Client: The surface my nanobody covers is a stretch of strands and a neighbouring helix on an archaeal secondary thiamine-phosphate synthase enzyme.

The target sequence is: MKLKIETSKRIELIDITQEAQEEVRISGIQEGICIISARHTTAGIIINENESGLKEDILNLLERLVPPGAGYKHDRIDNNADAHLKAVLLGTSETLPVVQGKLELGTWQSIFFAEMDGPRQRTVNLTILKIA

The starting binder is: ELQLVESGGGLVQAGGSLTVSCAASGFTVSEYGVGWSRQAPGKERELVAGITARGRTNYADTVKGRFTISRDNAKNTLYLQMNSLKPEDTAMYYCARSRILTSFSPSNLLYWGQGTQVTVSG

Here is the predicted structure of the unmutated complex.
Amino acid sequence: MKLKIETSKRIELIDITQEAQEEVRISGIQEGICIISARHTTAGIIINENESGLKEDILNLLERLVPPGAGYKHDRIDNNADAHLKAVLLGTSETLPVVQGKLELGTWQSIFFAEMDGPRQRTVNLTILKIA
Amino acid sequence: ELQLVESGGGLVQAGGSLTVSCAASGFTVSEYGVGWSRQAPGKERELVAGITARGRTNYADTVKGRFTISRDNAKNTLYLQMNSLKPEDTAMYYCARSRILTSFSPSNLLYWGQGTQVTVSG
């Protein structure tokens, strides 16, 4: 199962929680595992709280740790080394249990697609495996 | 270039019916989650109806059973048939596309049109 996402900023967090839950419901799987993965070297998947201040803090932290144009060797080729490095820090996948036909998320957990080199058309895979 | 052009709004009496339409260009409506939102004066936009690329529909509770979303893929056009209209349905109606192609959710909607005004009197 695939979500195709059109991103609109160079760096942004896009909440895909409702879309992921809907795909789990459509699958009909009641108990299992969902693997949520970005198919890109300049994007990531994270789980955290969907609060506007926290989302800004996350993006600002990444910019502080990996500022664009800081003499990276990959910039000799693609001029986007910061995006690759940010994706390395975030990771490209998350794994969640499926319980009673739903992703098992805490009250404050949202699933974000993290764009680090947009705007682009991106793909997120949802692999849902039945356990029982 | 992506465009959404809403039309078909107007003044209608309570209990009446109206169909609004949305002509799309720059993308194929059958490949995207598409739908309708509305905004009454002084209020935030709210989701009214959506249809996913797979054809699954959803409706706000306030319109369920009265409104029907549909699409004509040959004309690349989205429709909202509104029956049993109430004064609280008065709003500017906007066509929207999801940035997530296979789904339609309030948090991921994109709007490009000017909207079409629906006014329900009485």

How do the two meet?

Consultant: Mostly through the binder's CDR3, which pairs with the target backbone at Lys4 and Glu6 and reaches Glu19 on the helix. CDR2 adds salt bridges to target Glu22 and Glu23. Numbering is sequential along each chain and follows no antibody scheme. All structures and binding changes here come from computation, not measurement.

Client: Binder Arg99 pairs with the backbone of target Glu6, forms a salt bridge with Glu12 and rests on Ile14. Ile100 lies against target Leu3 and Glu19. Is the binder improved by lysine in place of Arg99 and serine in place of Ile100?

Consultant: It appears not; predicted binding worsens. The mutant has no reliable pose, so lost hydrogen bonding and nonpolar contact are only possible causes, and neither edit can be singled out.

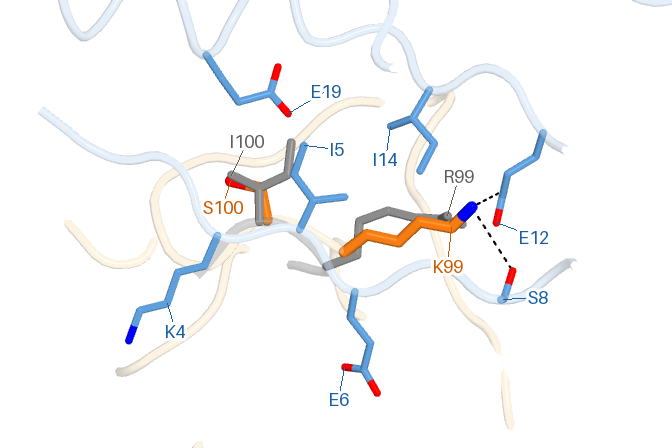
Lysine in place of Arg99 and serine in place of Ile100, with old side chains gray, new ones orange, and target residues including Glu6, Glu12 and Glu19 blue. In every panel, a dashed line is a polar contact in that particular model; the text follows the consensus of the predictions, so the two can differ.

Client: Arg97 forms a salt bridge with target Glu6, and Ser105 hydrogen-bonds to target Glu19. What affinity change is expected with histidine in place of Arg97 and lysine in place of Ser105?

Consultant: A predicted decrease. The new contacts are uncertain, but histidine, shorter and mostly neutral, is probably a poor substitute in a salt bridge. The lysine may also contribute.

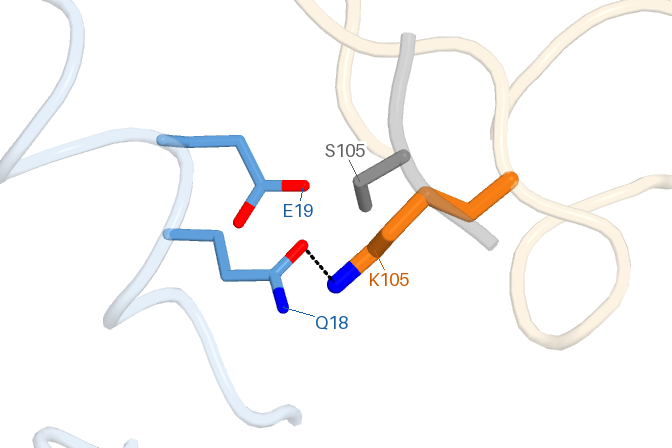
Lysine in place of Ser105, with target Gln18 and Glu19.

Client: Ile100 touches target Leu3 and Glu19, while Leu101 lies against target Lys4 and pairs with its backbone. Which way does affinity shift with threonine in place of Ile100 and isoleucine in place of Leu101?

Consultant: Downward, by prediction, with no dependable placement. Threonine offers less nonpolar surface, and isoleucine branches closer to the paired backbone; either might disturb the fit.

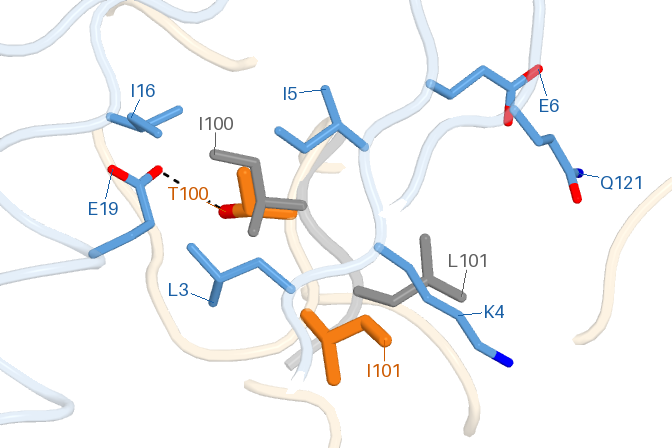
Threonine in place of Ile100 and isoleucine in place of Leu101, with target Leu3, Lys4 and Glu19.

Client: How is the favourability of binding affected by just lysine in place of Ser105, the serine that bonds to target Glu19?

Consultant: It is computed to go down. No clear pose explains why, but a positive charge here is evidently not enough, even beside a glutamate.

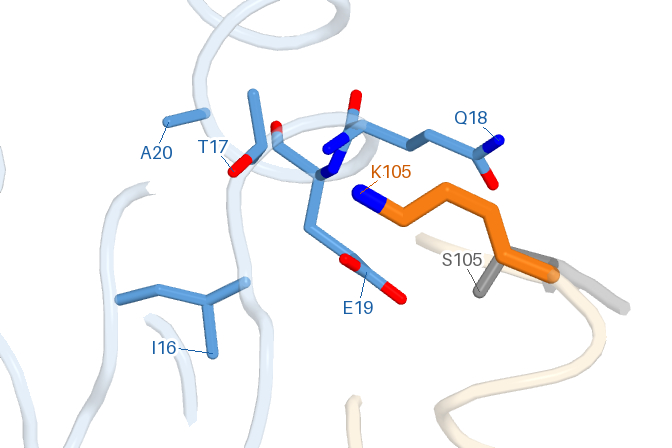
Lysine in place of Ser105, laid onto the earlier design's pose near target Gln18 and Glu19.

Client: Arg97 pairs with target Glu6, and Leu101 with target Lys4. Threonine in place of Arg97 and glycine in place of Leu101: keep or toss?

Consultant: Toss; modelled binding worsens, and the binder's position becomes uncertain. Threonine cannot form the salt bridge and glycine may loosen the paired segment, though their effects cannot be separated.

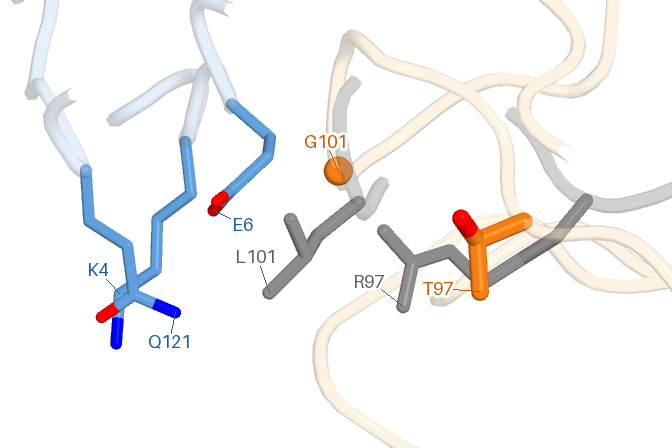
Threonine in place of Arg97 and glycine in place of Leu101, with target Lys4, Glu6 and Gln121.

Client: Asn108 hydrogen-bonds to target Glu19 and the backbone of Asp15. Does methionine in place of Asn108 improve the binder?

Consultant: It appears not; predicted binding weakens. There is no trustworthy pose, but methionine cannot replace those hydrogen bonds, and in this background apparently nothing makes up for them.

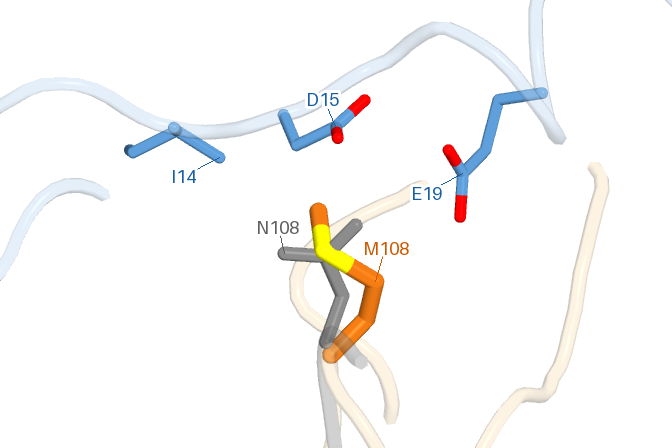
Methionine in place of Asn108, with target Ile14, Asp15 and Glu19.

Client: What should I expect from aspartate in place of Arg99, which contacts target Glu6, Glu12 and Ile14?

Consultant: A decrease in computed affinity. The geometry is unresolved, but a negative charge probably repels the two glutamates. The starting design remains the running best.

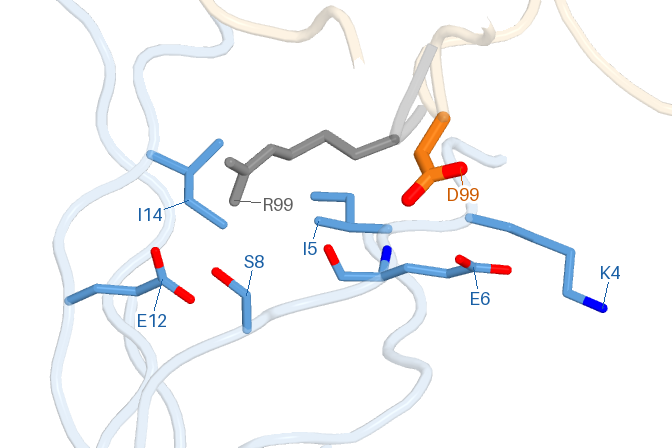
Aspartate in place of Arg99, laid onto the earlier design's pose near target Glu6, Glu12 and Ile14.

Client: Ser105 has that hydrogen bond to target Glu19. Which direction does affinity take with arginine in place of Ser105?

Consultant: Upward; predicted affinity rises, and this mutant becomes the running best. Arg105 hydrogen-bonds to target Gln18 and lies against it. Binder Arg99 also gains a bond to target Ser8, and binder Leu110 settles against target Glu6 and Ser8. Since lysine fares worse here, arginine's flat head and extra hydrogen-bond donors probably matter more than charge alone.

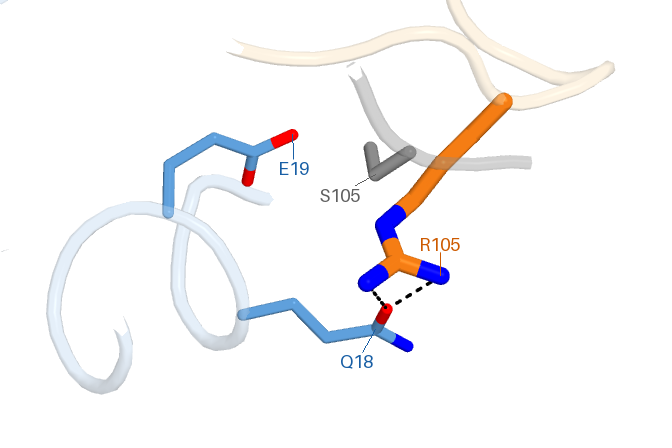
Arginine in place of Ser105, with target Gln18 and Glu19.

Client: So Arg105 now touches target Gln18, and Leu110 touches target Glu6 and Ser8. How does binding respond to serine in place of Arg105 and alanine in place of Leu110?

Consultant: It becomes less favourable in the prediction, with no settled pose. Both side chains shrink, so both sets of contacts may be lost. Arg105 stays.

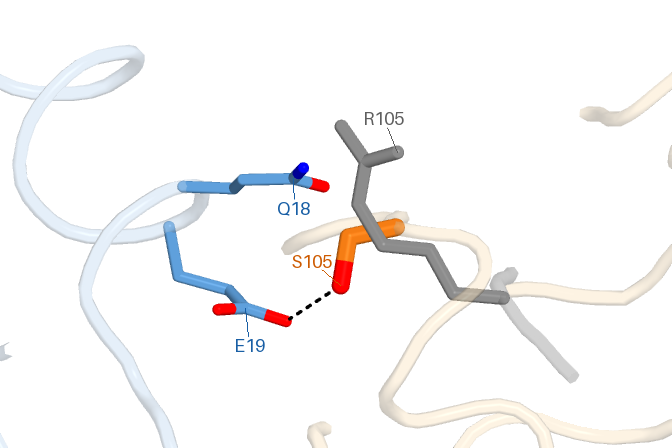
Serine in place of Arg105, with target Gln18 and Glu19.

Client: Arg99 engages target Glu6, Ser8, Glu12 and Ile14, sharing the first two with binder Leu110. Keep or toss lysine in place of both Arg99 and Leu110?

Consultant: Toss; predicted binding is far worse. Without a credible pose, I can only infer that lysine fails to reproduce arginine's bonding network, leucine's nonpolar shape, or both.

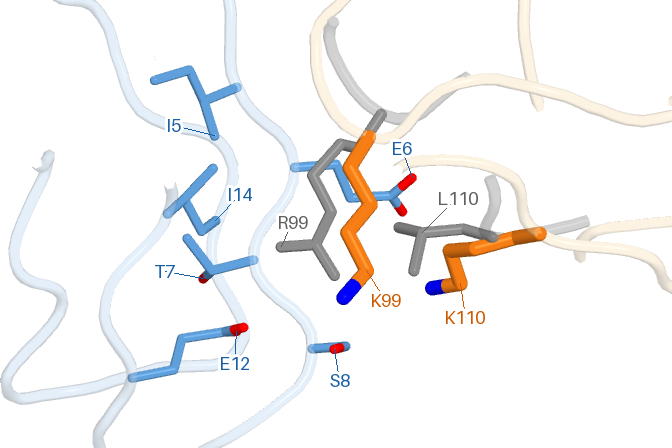
Lysine in place of Arg99 and Leu110, with target Glu6, Ser8, Glu12 and Ile14.

Client: In the running best, Ile100 rests on target Ile5 and Glu19. Is glutamine in place of Ile100 an improvement?

Consultant: It appears not; computed binding worsens greatly. The new contacts cannot be assigned, but a polar amide probably suits this partly nonpolar spot between strand and helix poorly.

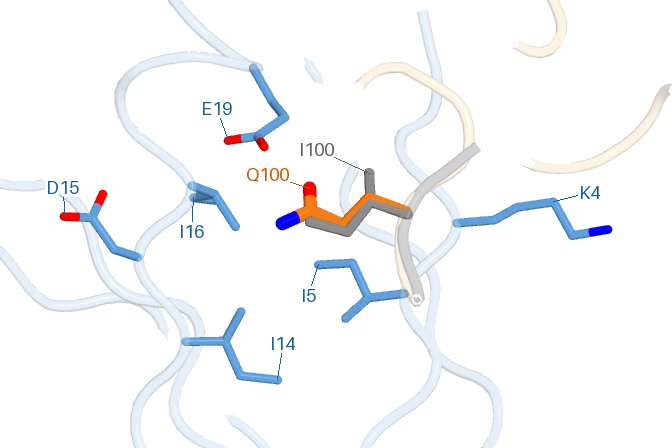
Glutamine in place of Ile100, with target Ile5, Ile14, Ile16 and Glu19.

Client: Thr102 only grazes target Leu3, Glu19 and Glu23. What is the expected affinity change with histidine in place of Thr102?

Consultant: A decrease is predicted. The pose is uncertain, and such light contacts do not explain the loss; there may simply be no room for a ring.

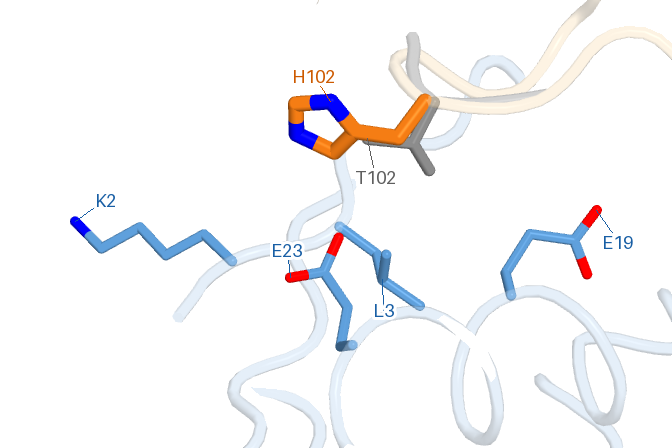
Histidine in place of Thr102, with target Leu3, Glu19 and Glu23.

Client: Tyr32 in CDR1 now has no lasting target contact, and Asn108 bonds to target Glu19. Where does affinity go with tryptophan in place of Tyr32 and methionine in place of Asn108?

Consultant: Sharply upward, by prediction, so both join Arg105 in the running best. Trp32 covers target Lys4, Glu6 and Gln121, while Met108 lies on target Ile14, Ile16 and Glu19. Binder Arg99 picks up target Ile5, and binder Ile100 shifts from Ile5 to Leu3.

More buried surface is the likely reason. Methionine alone is unfavourable in the starting design, so it may depend on Trp32 or Arg105, or the tryptophan may outweigh its cost. No mutant isolates Trp32.

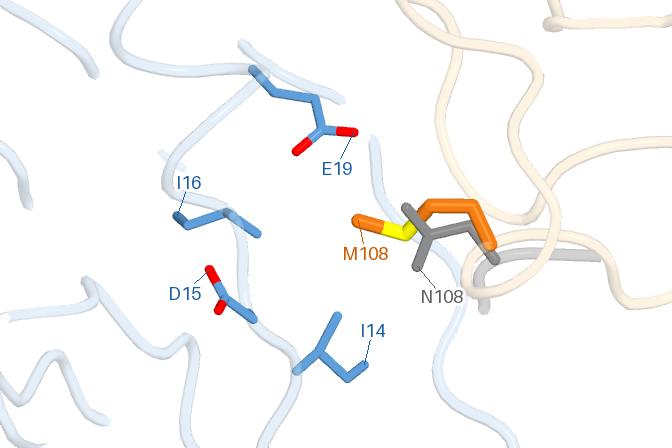
Methionine in place of Asn108, with target Ile14, Ile16 and Glu19.

Client: Arg99 lies along target Ile5, Glu6 and Ile14, and bonds to Ser8, Glu12 and the Glu6 backbone. How does phenylalanine in place of Arg99 affect the favourability of binding?

Consultant: It goes down steeply in the model, and no convincing pose emerges. A ring offers nonpolar surface but no salt bridge or side-chain hydrogen bonds, which this position seems to need.

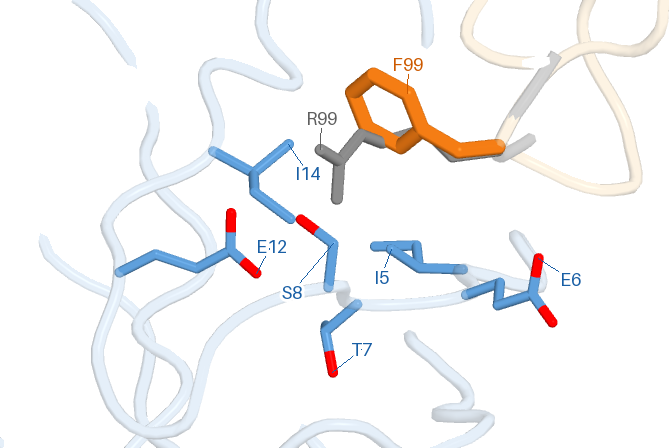
Phenylalanine in place of Arg99, with target Glu6, Ser8, Glu12 and Ile14.

Client: Binder Glu31 has no stable target contact, and Ile100 touches target Leu3 and Glu19. Serine in place of Glu31 and leucine in place of Ile100: keep or toss?

Consultant: Toss; predicted binding is much worse. Ser31 stays unengaged, and Leu100 touches target Ile5 and Glu19. Binder Trp32 loses its contact with target Lys4, as does binder Arg99 with target Ile5. Leucine's different branching may unsettle its neighbours, though losing Glu31 could matter too.

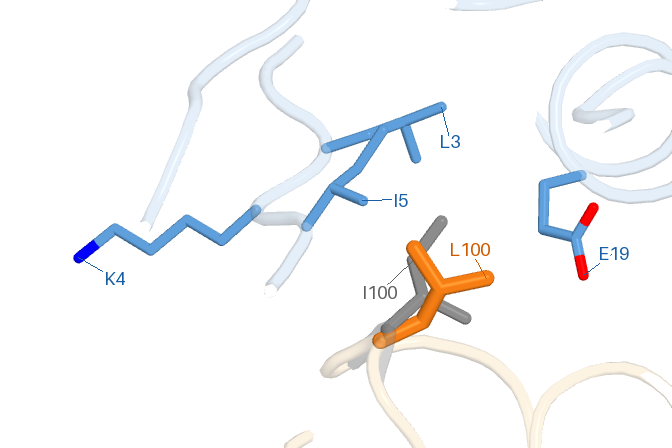
Leucine in place of Ile100, with target Leu3, Ile5 and Glu19.

Client: Val34 in CDR1 makes no consistent target contact, while Leu110 leans on target Glu6. Is the binder improved by methionine in place of Val34 and alanine in place of Leu110?

Consultant: It appears not; modelled binding is far weaker, with no reliable placement. Alanine may give up the Glu6 contact, or methionine may crowd the binder's own fold.

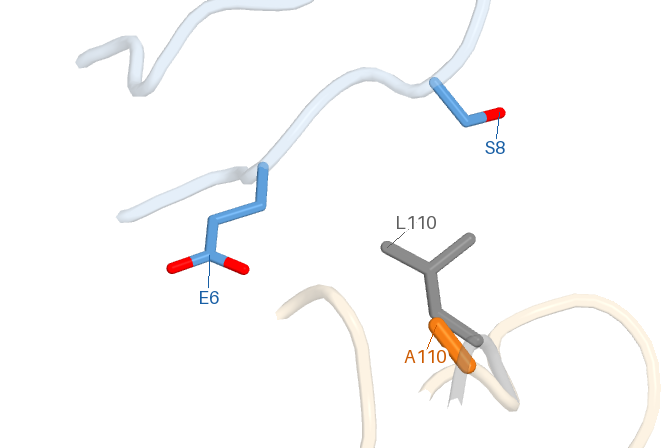
Alanine in place of Leu110, with target Glu6 and Ser8.

Client: Arg56 in CDR2 forms a salt bridge with target Glu22 but sits near target Arg25. What affinity change is expected with glutamate in place of Arg56?

Consultant: None to speak of is predicted. Glu56 loses the bridge and sits near the like charge of Glu22. Relief from Arg25 repulsion may offset that, or this contact may contribute little. The running best keeps Arg56.

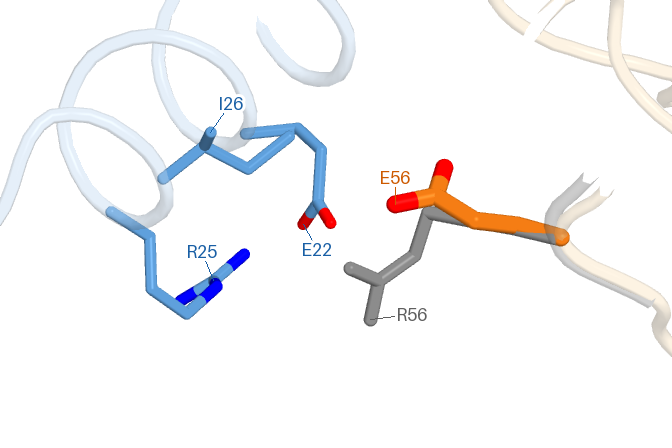
Glutamate in place of Arg56, with target Glu22, Arg25 and Ile26.

Client: Leu101 currently just rests against target Lys4. Which way does aspartate in place of Leu101 shift affinity?

Consultant: Upward; predicted affinity rises greatly, making this the running best. Asp101 still lies against Lys4, and now pairs with it backbone to backbone and hydrogen-bonds to its main chain. Elsewhere, the backbone of binder Glu31 bonds to target Lys4, Trp32 gains target Ile5, and Arg56 gains target Ile26. Aspartate probably steadies the strand pairing; its charge may also suit the lysine, though no salt bridge between them appears.

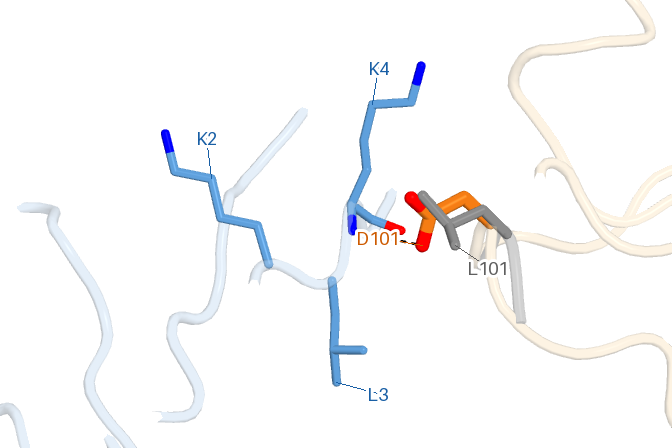
Aspartate in place of Leu101, with target Lys2, Leu3 and Lys4.

Client: Which design ranks best overall?

Consultant: The one carrying Trp32, Asp101, Arg105 and Met108, which is predicted to bind far better than the start and has a confidently modelled interface.

Its sequence is: ELQLVESGGGLVQAGGSLTVSCAASGFTVSEWGVGWSRQAPGKERELVAGITARGRTNYADTVKGRFTISRDNAKNTLYLQMNSLKPEDTAMYYCARSRIDTSFRPSMLLYWGQGTQVTVSG

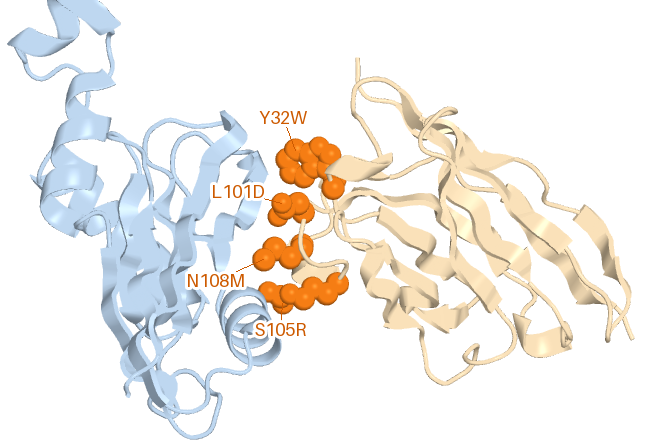
The whole final complex, with the target pale blue, the binder pale orange and side chains that differ from the start as orange spheres.

Client: What does this target want from a binder?

Consultant: The predictions favour a CDR3 paired with the target strand at Lys4 and Glu6. In that loop they favour arginine at 99 to reach target Ser8 and Glu12, isoleucine at 100 against target Leu3 and Ile5, and aspartate at 101 to bond to the target backbone. Arginine at 105 suits target Gln18 and Glu19. Tryptophan at 32 over the strands and methionine at 108 on target Ile14 and Ile16 are supported only as a pair.

They also favour keeping binder Arg97 and Leu110 against target Glu6, though that evidence comes from double edits. Binder position 56 tolerates charge reversal. They argue against acidic or aromatic residues at 99, polar ones at 100, histidine at 102 and methionine at 108 on its own. Similar-looking substitutes deserve caution too: lysine is disfavoured at 105, and every mutant with lysine at 99 or leucine at 100 is predicted to bind worse.